Substitutions in a minibinder designed against UPF0342 protein SAMN02745249_01401

The target was UPF0342 protein SAMN02745249_01401 from Carnobacteriaceae.

Target sequence: MANIYDTANQLEGELREAEQYKALAKAYEEIRADEAASEVLTEFQALQQTLYEKQQAGEEISEEEALQAQNVSGKMTENELTMELMEKERALNQVLNDINGIIMKPVQDIYQG

Starting binder sequence: MSRPDRILYDYLRGNYEIPVLLAANLQGRYEYGDATKAEVERAKELAGKNLAVMRVLERPAAQ

All structures and binding outcomes described here were computed, and none was measured.

The first mutant combined D5→Y and L8→N in binder helix 1 with E45→L in helix 2, and was predicted to bind about as tightly as the starting design. Y5 lacked the aspartate's hydrogen bond to target S73, N8 kept the leucine's contact with target S73 but not F44, and L45 lay against target Y52 as the glutamate had. The binder shifted, and new contacts with target N93 and Y52 may have offset the losses. The starting design remained the running best.

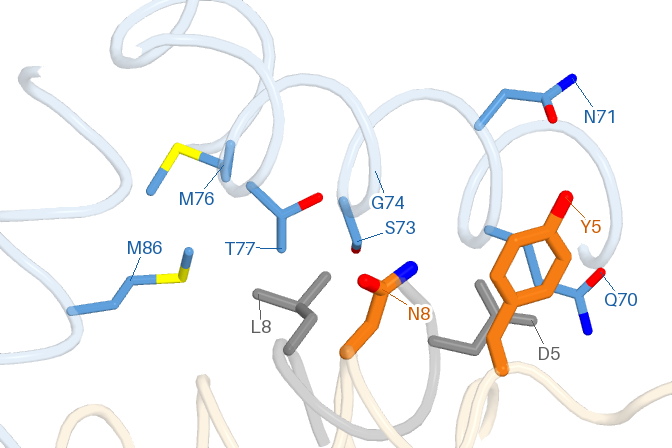
L8→N and D5→Y near target S73, T77 and M86, with old side chains gray, new ones orange and target residues blue. Only one of the repeated predictions is pictured each time, with dashes for its possible hydrogen bonds; only those that persist from model to model count as bonds in the text.

P4→L in helix 1, with L51→N and L57→V in helix 2, gave a far poorer predicted binder. Binder P4 had rested on target S73 and L57 on target A69, while binder L51 only grazed target Q55. The mutant could not be placed reliably on the target, so contacts could not show which substitution was responsible.

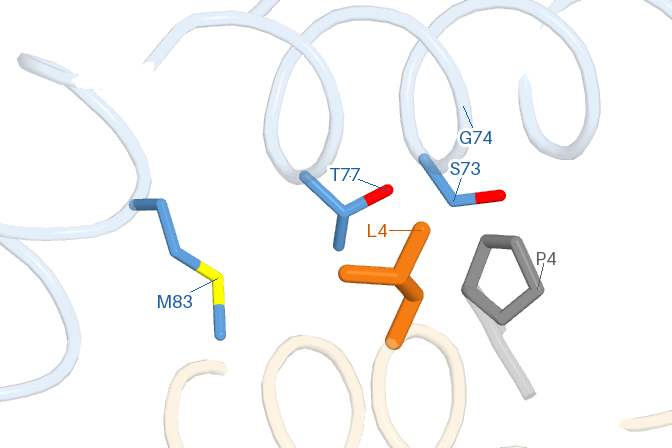
P4→L laid onto the earlier design's pose, with target S73, G74, T77 and M83.

A mutant carrying D10→P in helix 1 and V56→N and L57→F in helix 2 was far less likely to bind, by the model. No dependable binding geometry emerged. D10 had only brushed target R90, but proline there could distort the helix. V56 had sat among target L51, I61 and A66, a nonpolar patch probably ill suited to asparagine, and phenylalanine added bulk where L57 had met target A69.

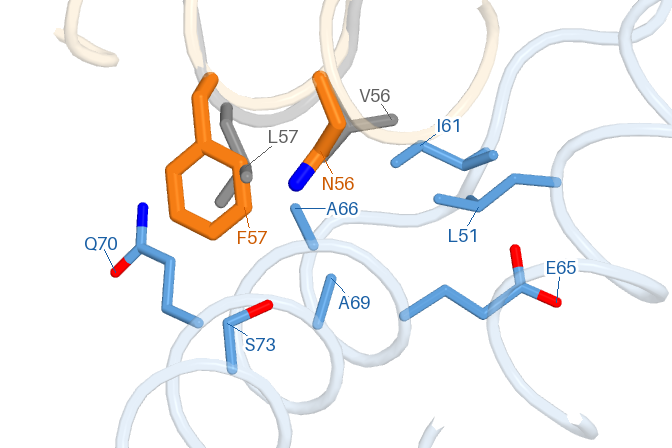
V56→N and L57→F with target L51, I61, A66 and A69.

With D5→P, D10→Y and L12→S, all in helix 1, the binder was predicted to bind much more weakly. Its position on the target was uncertain. The substitutions removed the side chain that hydrogen-bonded to target S73 (D5) and a leucine that covered target F44 (L12); either loss, or strain from the proline, could have contributed.

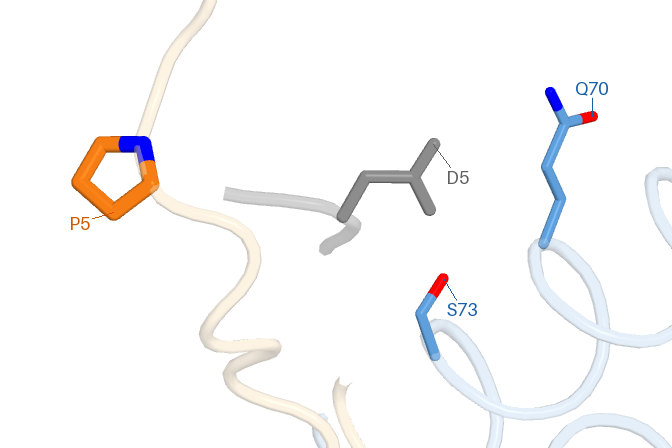
D5→P superimposed on the earlier design's pose, with target Q70 and S73.

The single substitution G28→A in helix 1 produced a better predicted binder, which became the running best. Neither residue made lasting contact with the target, so the interface did not explain the gain. Alanine favors helices more than glycine does and may have steadied the binder's own fold.

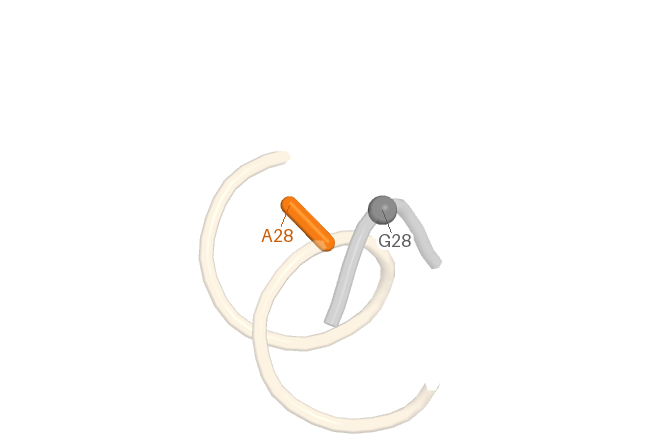
G28→A, with no target residue near enough to be drawn.

K49→L in helix 2 left predicted binding essentially unchanged and was not kept. Leucine lay against target Q48, Q49 and Y52 as lysine had, but without the hydrogen bond to Q49, and binder V53 lost touch with target L51. The lysine's hydrocarbon stem therefore seemed to matter more than its charged tip.

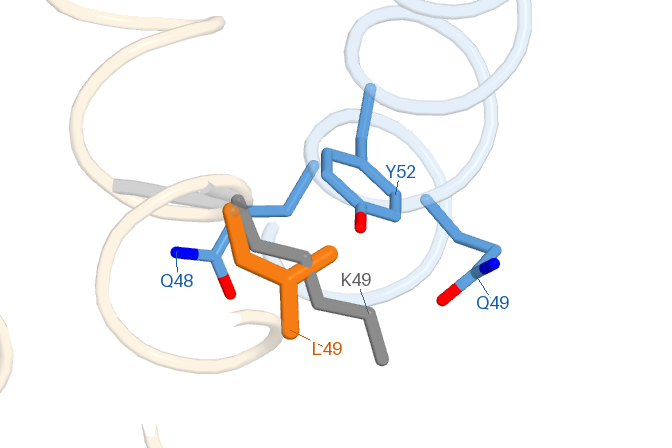
K49→L with target Q48, Q49 and Y52.

The helix 2 mutant R55→Q was about as likely to bind, by the model, as the running best, which stayed in place. The new glutamine preserved the hydrogen bond to target Q55, though not the arginine's packing against it, suggesting that a neutral polar side chain sufficed.

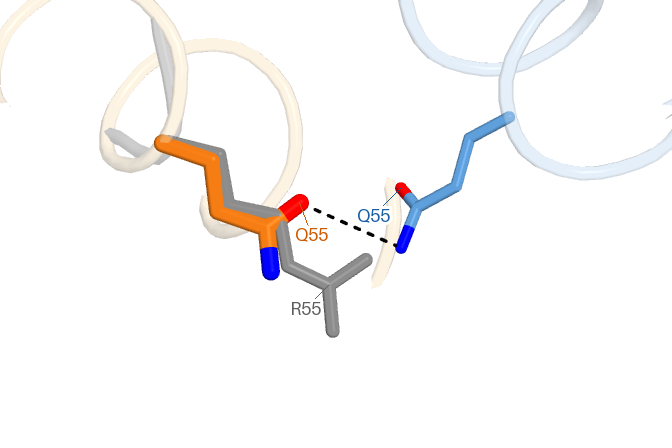
Binder R55→Q beside target Q55.

Together, L8→I and L21→D in helix 1 and E45→L in helix 2 made a poorer predicted binder. I8 kept the leucine's contacts with target F44 and S73 and added M76, T77 and M86, but binder P4 and D5 lost their hold on target S73, as did I7 on target M83. Contacts at positions 21 and 45 were unchanged. Isoleucine, branched close to the backbone, may have displaced the start of helix 1, although an effect of the other substitutions could not be excluded.

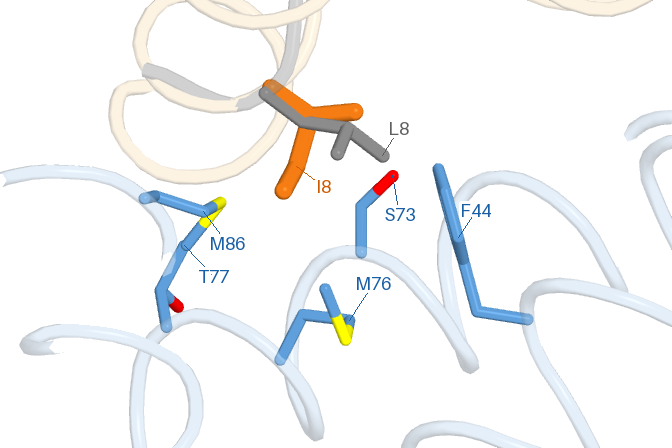
L8→I among target F44, S73, M76, T77 and M86.

With A52→T in helix 2, the binder was predicted to bind more weakly. Alanine had touched target L51; threonine also reached target Y52 and hydrogen-bonded to target Q55, while binder V53 parted from target L51. The added contacts brought no benefit, perhaps because threonine crowded the site or suited the helix less well.

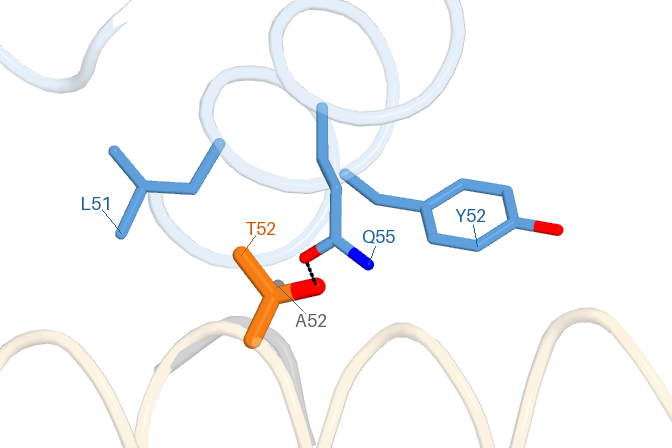
A52→T with target L51, Y52 and Q55.

Pairing L8→W in helix 1 with K49→L in helix 2 made the design far less likely to bind, by the model. No reliable complex was obtained. Because K49→L alone had been neutral, tryptophan was the probable cause, its ring presumably too large for the space L8 occupied against target F44 and S73.

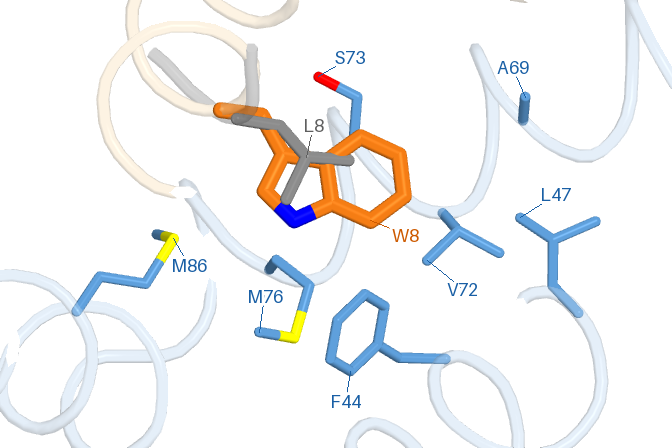
L8→W with target F44, L47, S73, M76 and M86.

A52→W in helix 2 yielded a far poorer predicted binder. Tryptophan extended the alanine's contact with target L51 to Y52 and Q55, and binder R59 gained a hydrogen bond to the backbone of target I61. These gains did not explain the result, but together with the threonine mutant it suggested that helix 2 needed a small residue here to seat well.

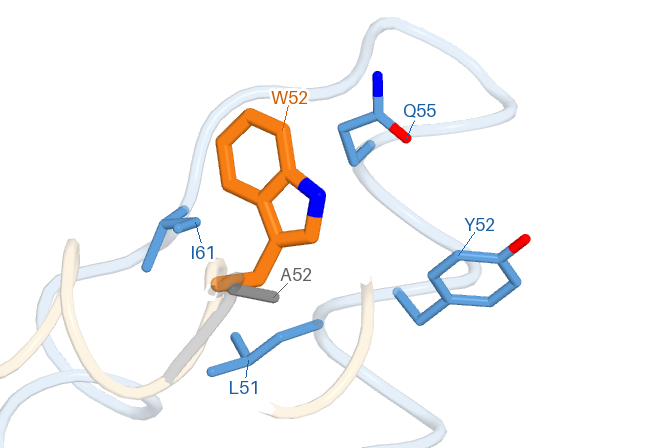
A52→W with target L51, Y52, Q55 and I61.

The mutant bearing P4→L and I18→Q in helix 1 and V56→M in helix 2 was predicted to bind much more weakly. Its placement was unresolved. The substitutions altered separate footholds at once: P4 on target S73 and T77, I18 on target L96, and V56 on target L51, I61 and A66. Added bulk at 4 or 56, or polarity at 18, could each have interfered.

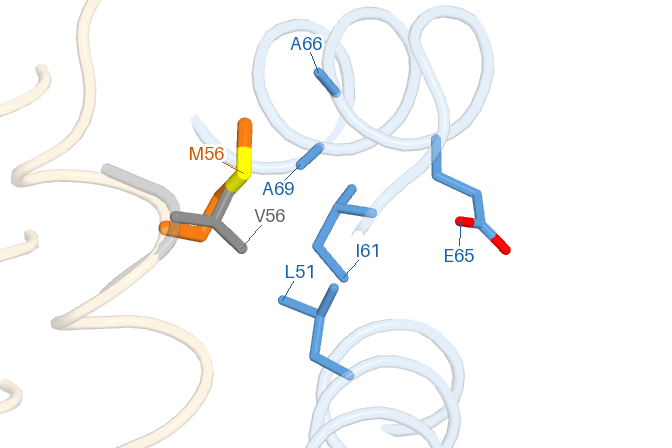
V56→M with target L51, I61, E65, A66 and A69.

Combining K49→L, R55→Q and P60→I in helix 2 gave a mutant predicted to bind more tightly, and all three joined A28 in the running best. Proline had made no stable contact, whereas I60 lay against target A66 and Q70, although binder V53 and L57 lost contact with target L51 and A69, respectively. Since the other two substitutions had been neutral singly, isoleucine probably supplied the gain, by extending the interface or regularizing the end of the helix, but it was not tested alone.

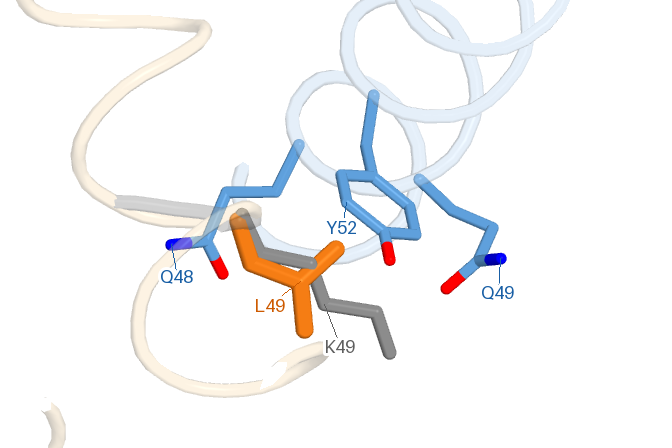
K49→L beside target Q48, Q49 and Y52.

D5→L in helix 1, with V56→Y and I60→L in helix 2, left the design far less likely to bind, by the model. L5 could not form the aspartate's hydrogen bonds to target Q70 and S73, and L60 retained target Q70 but lost A66. Y56 kept the valine's partners, adding target A69 and a hydrogen bond to the A66 backbone. Distant hydrogen bonds to target E89 and N93 disappeared, so the bulky tyrosine may have tilted the binder.

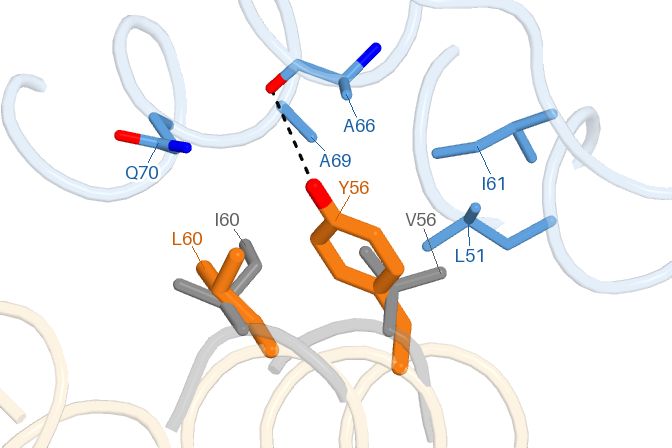
V56→Y and I60→L with target L51, I61, A66, A69 and Q70.

The helix 1 pair P19→F and L21→Q gave a far better predicted binder and was carried forward. Position 19 had no persistent target contact before or after, and Q21 merely skimmed target N97 and N100, much as leucine had skimmed N100. Hydrogen bonds from binder G14, N15 and N50 to target N93, E89 and Q48 were even lost, so contacts did not account for the gain. Removing a mid-helix proline plausibly stabilized the fold, though the two substitutions were not separated.

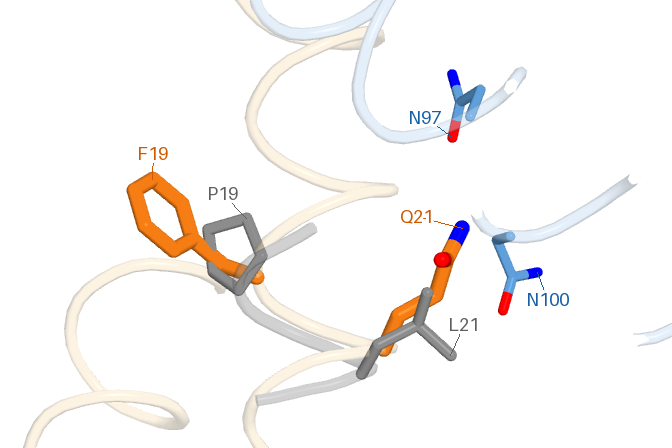
L21→Q and P19→F with target N97 and N100.

Introducing L8→P, Y11→I and N15→T into helix 1 produced a mutant predicted to bind much more weakly. P8 touched target T77 instead of F44 and S73, and binder P4, D5 and I7 each lost a contact. I11 and T15 kept target M86 and N93, respectively, but both released E89. A proline-distorted helix and the loss of E89 were both plausible causes.

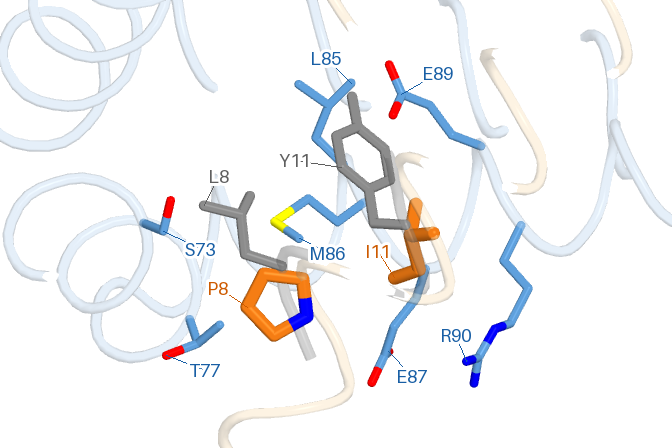
Y11→I and L8→P with target S73, T77, M86, E89 and R90.

L12→I in helix 1 plus A52→R in helix 2 made binding less likely, by the model. Position 12 still met target F44. Arginine kept target L51, exchanged Y52 for Q55 and I61, and hydrogen-bonded to the backbone of target E59. Meanwhile binder L49 and Q55 lost their hydrogen bonds to the target and V56 left target A66, again consistent with a larger residue at 52 unseating helix 2.

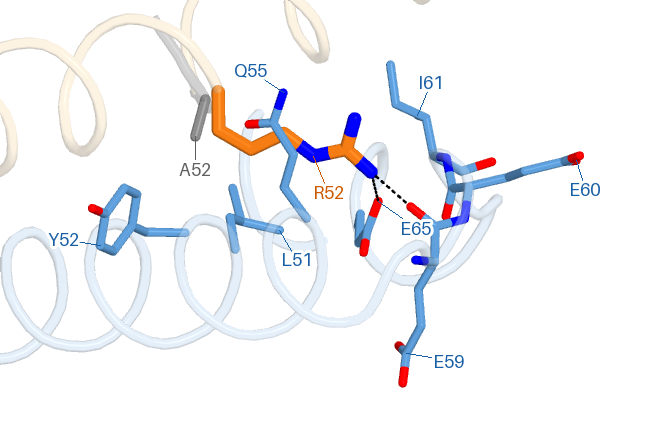
A52→R with target L51, Y52, Q55, E59 and I61.

A mutant with R3→E in helix 1 and E45→Q and R59→E in helix 2 was an equally good predicted binder and was not adopted. Position 3 still had no regular partner, Q45 stayed against target Y52, and position 59 remained at the fringe of target I61. Charge at these sites appeared to matter little.

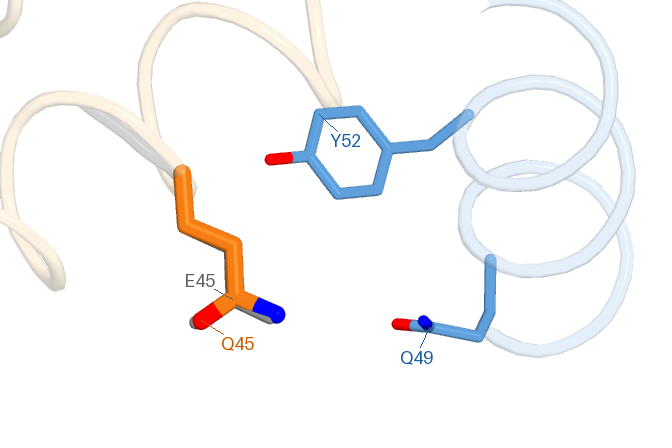
E45→Q with target Q49 and Y52.

L8→R in helix 1 with E45→G in helix 2 resulted in a far poorer predicted binder. Arginine reached beyond target F44 and S73 to M76 and M86, placing a charge in largely nonpolar surroundings, which was probably costly. Binder P4 and D5 lost target S73, with D5 turning to Q70, and Y11 lost its hydrogen bond to target E89. Glycine gave up most of the contact with target Y52 and may also have loosened helix 2.

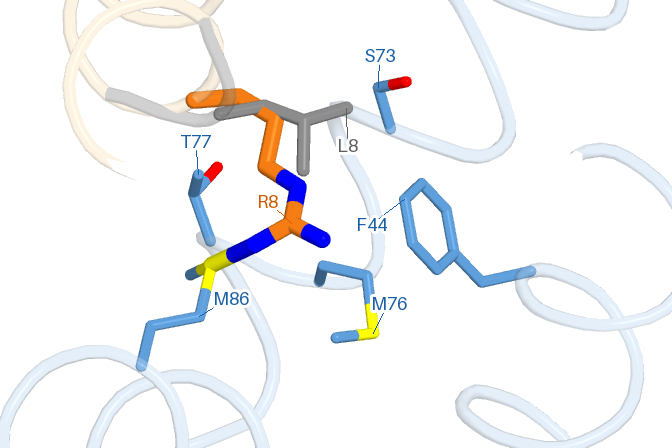
L8→R among target F44, S73, M76, T77 and M86.

The best design overall carried P19→F, L21→Q, G28→A, K49→L, R55→Q and P60→I. It was predicted to bind far more tightly than the starting design, through a confidently modelled interface.

Final binder sequence: MSRPDRILYDYLRGNYEIFVQLAANLQARYEYGDATKAEVERAKELAGLNLAVMQVLERIAAQ

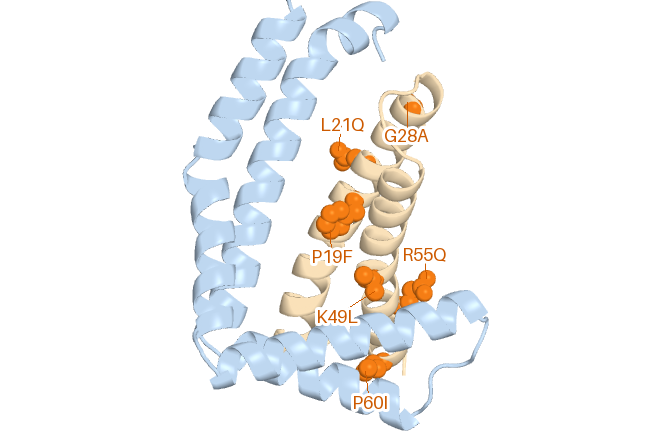
The final complex, with the target pale blue, the binder pale orange and side chains that differ from the start as orange spheres.

The predictions favored a binder that engaged this target with two well-formed helices. On helix 1, nonpolar side chains carried much of the interface: P4 and I7 against target S73, T77 and M83, L8 and L12 against target F44, and I18 against target N93 and L96. Binder D5, Y11 and N15 added hydrogen bonds to target S73, E89 and N93, respectively. On helix 2, the predictions favored an aliphatic stretch at 49 across target Q48, Q49 and Y52, alanine at 52 against target L51 and Y52, a compact valine at 56 among target L51, I61 and A66, and isoleucine at 60 on target A66 and Q70. Either arginine or glutamine served at binder position 55.

The predictions most clearly disfavored enlarging binder position 52, even when this added contacts. Evidence from combined substitutions also argued against replacing V56, introducing helical prolines, or placing isoleucine, tryptophan or arginine at position 8, although asparagine there was tolerated in one mutant. Every improvement included replacing a glycine or proline within a helix, suggesting that helix stability mattered alongside fit to the target.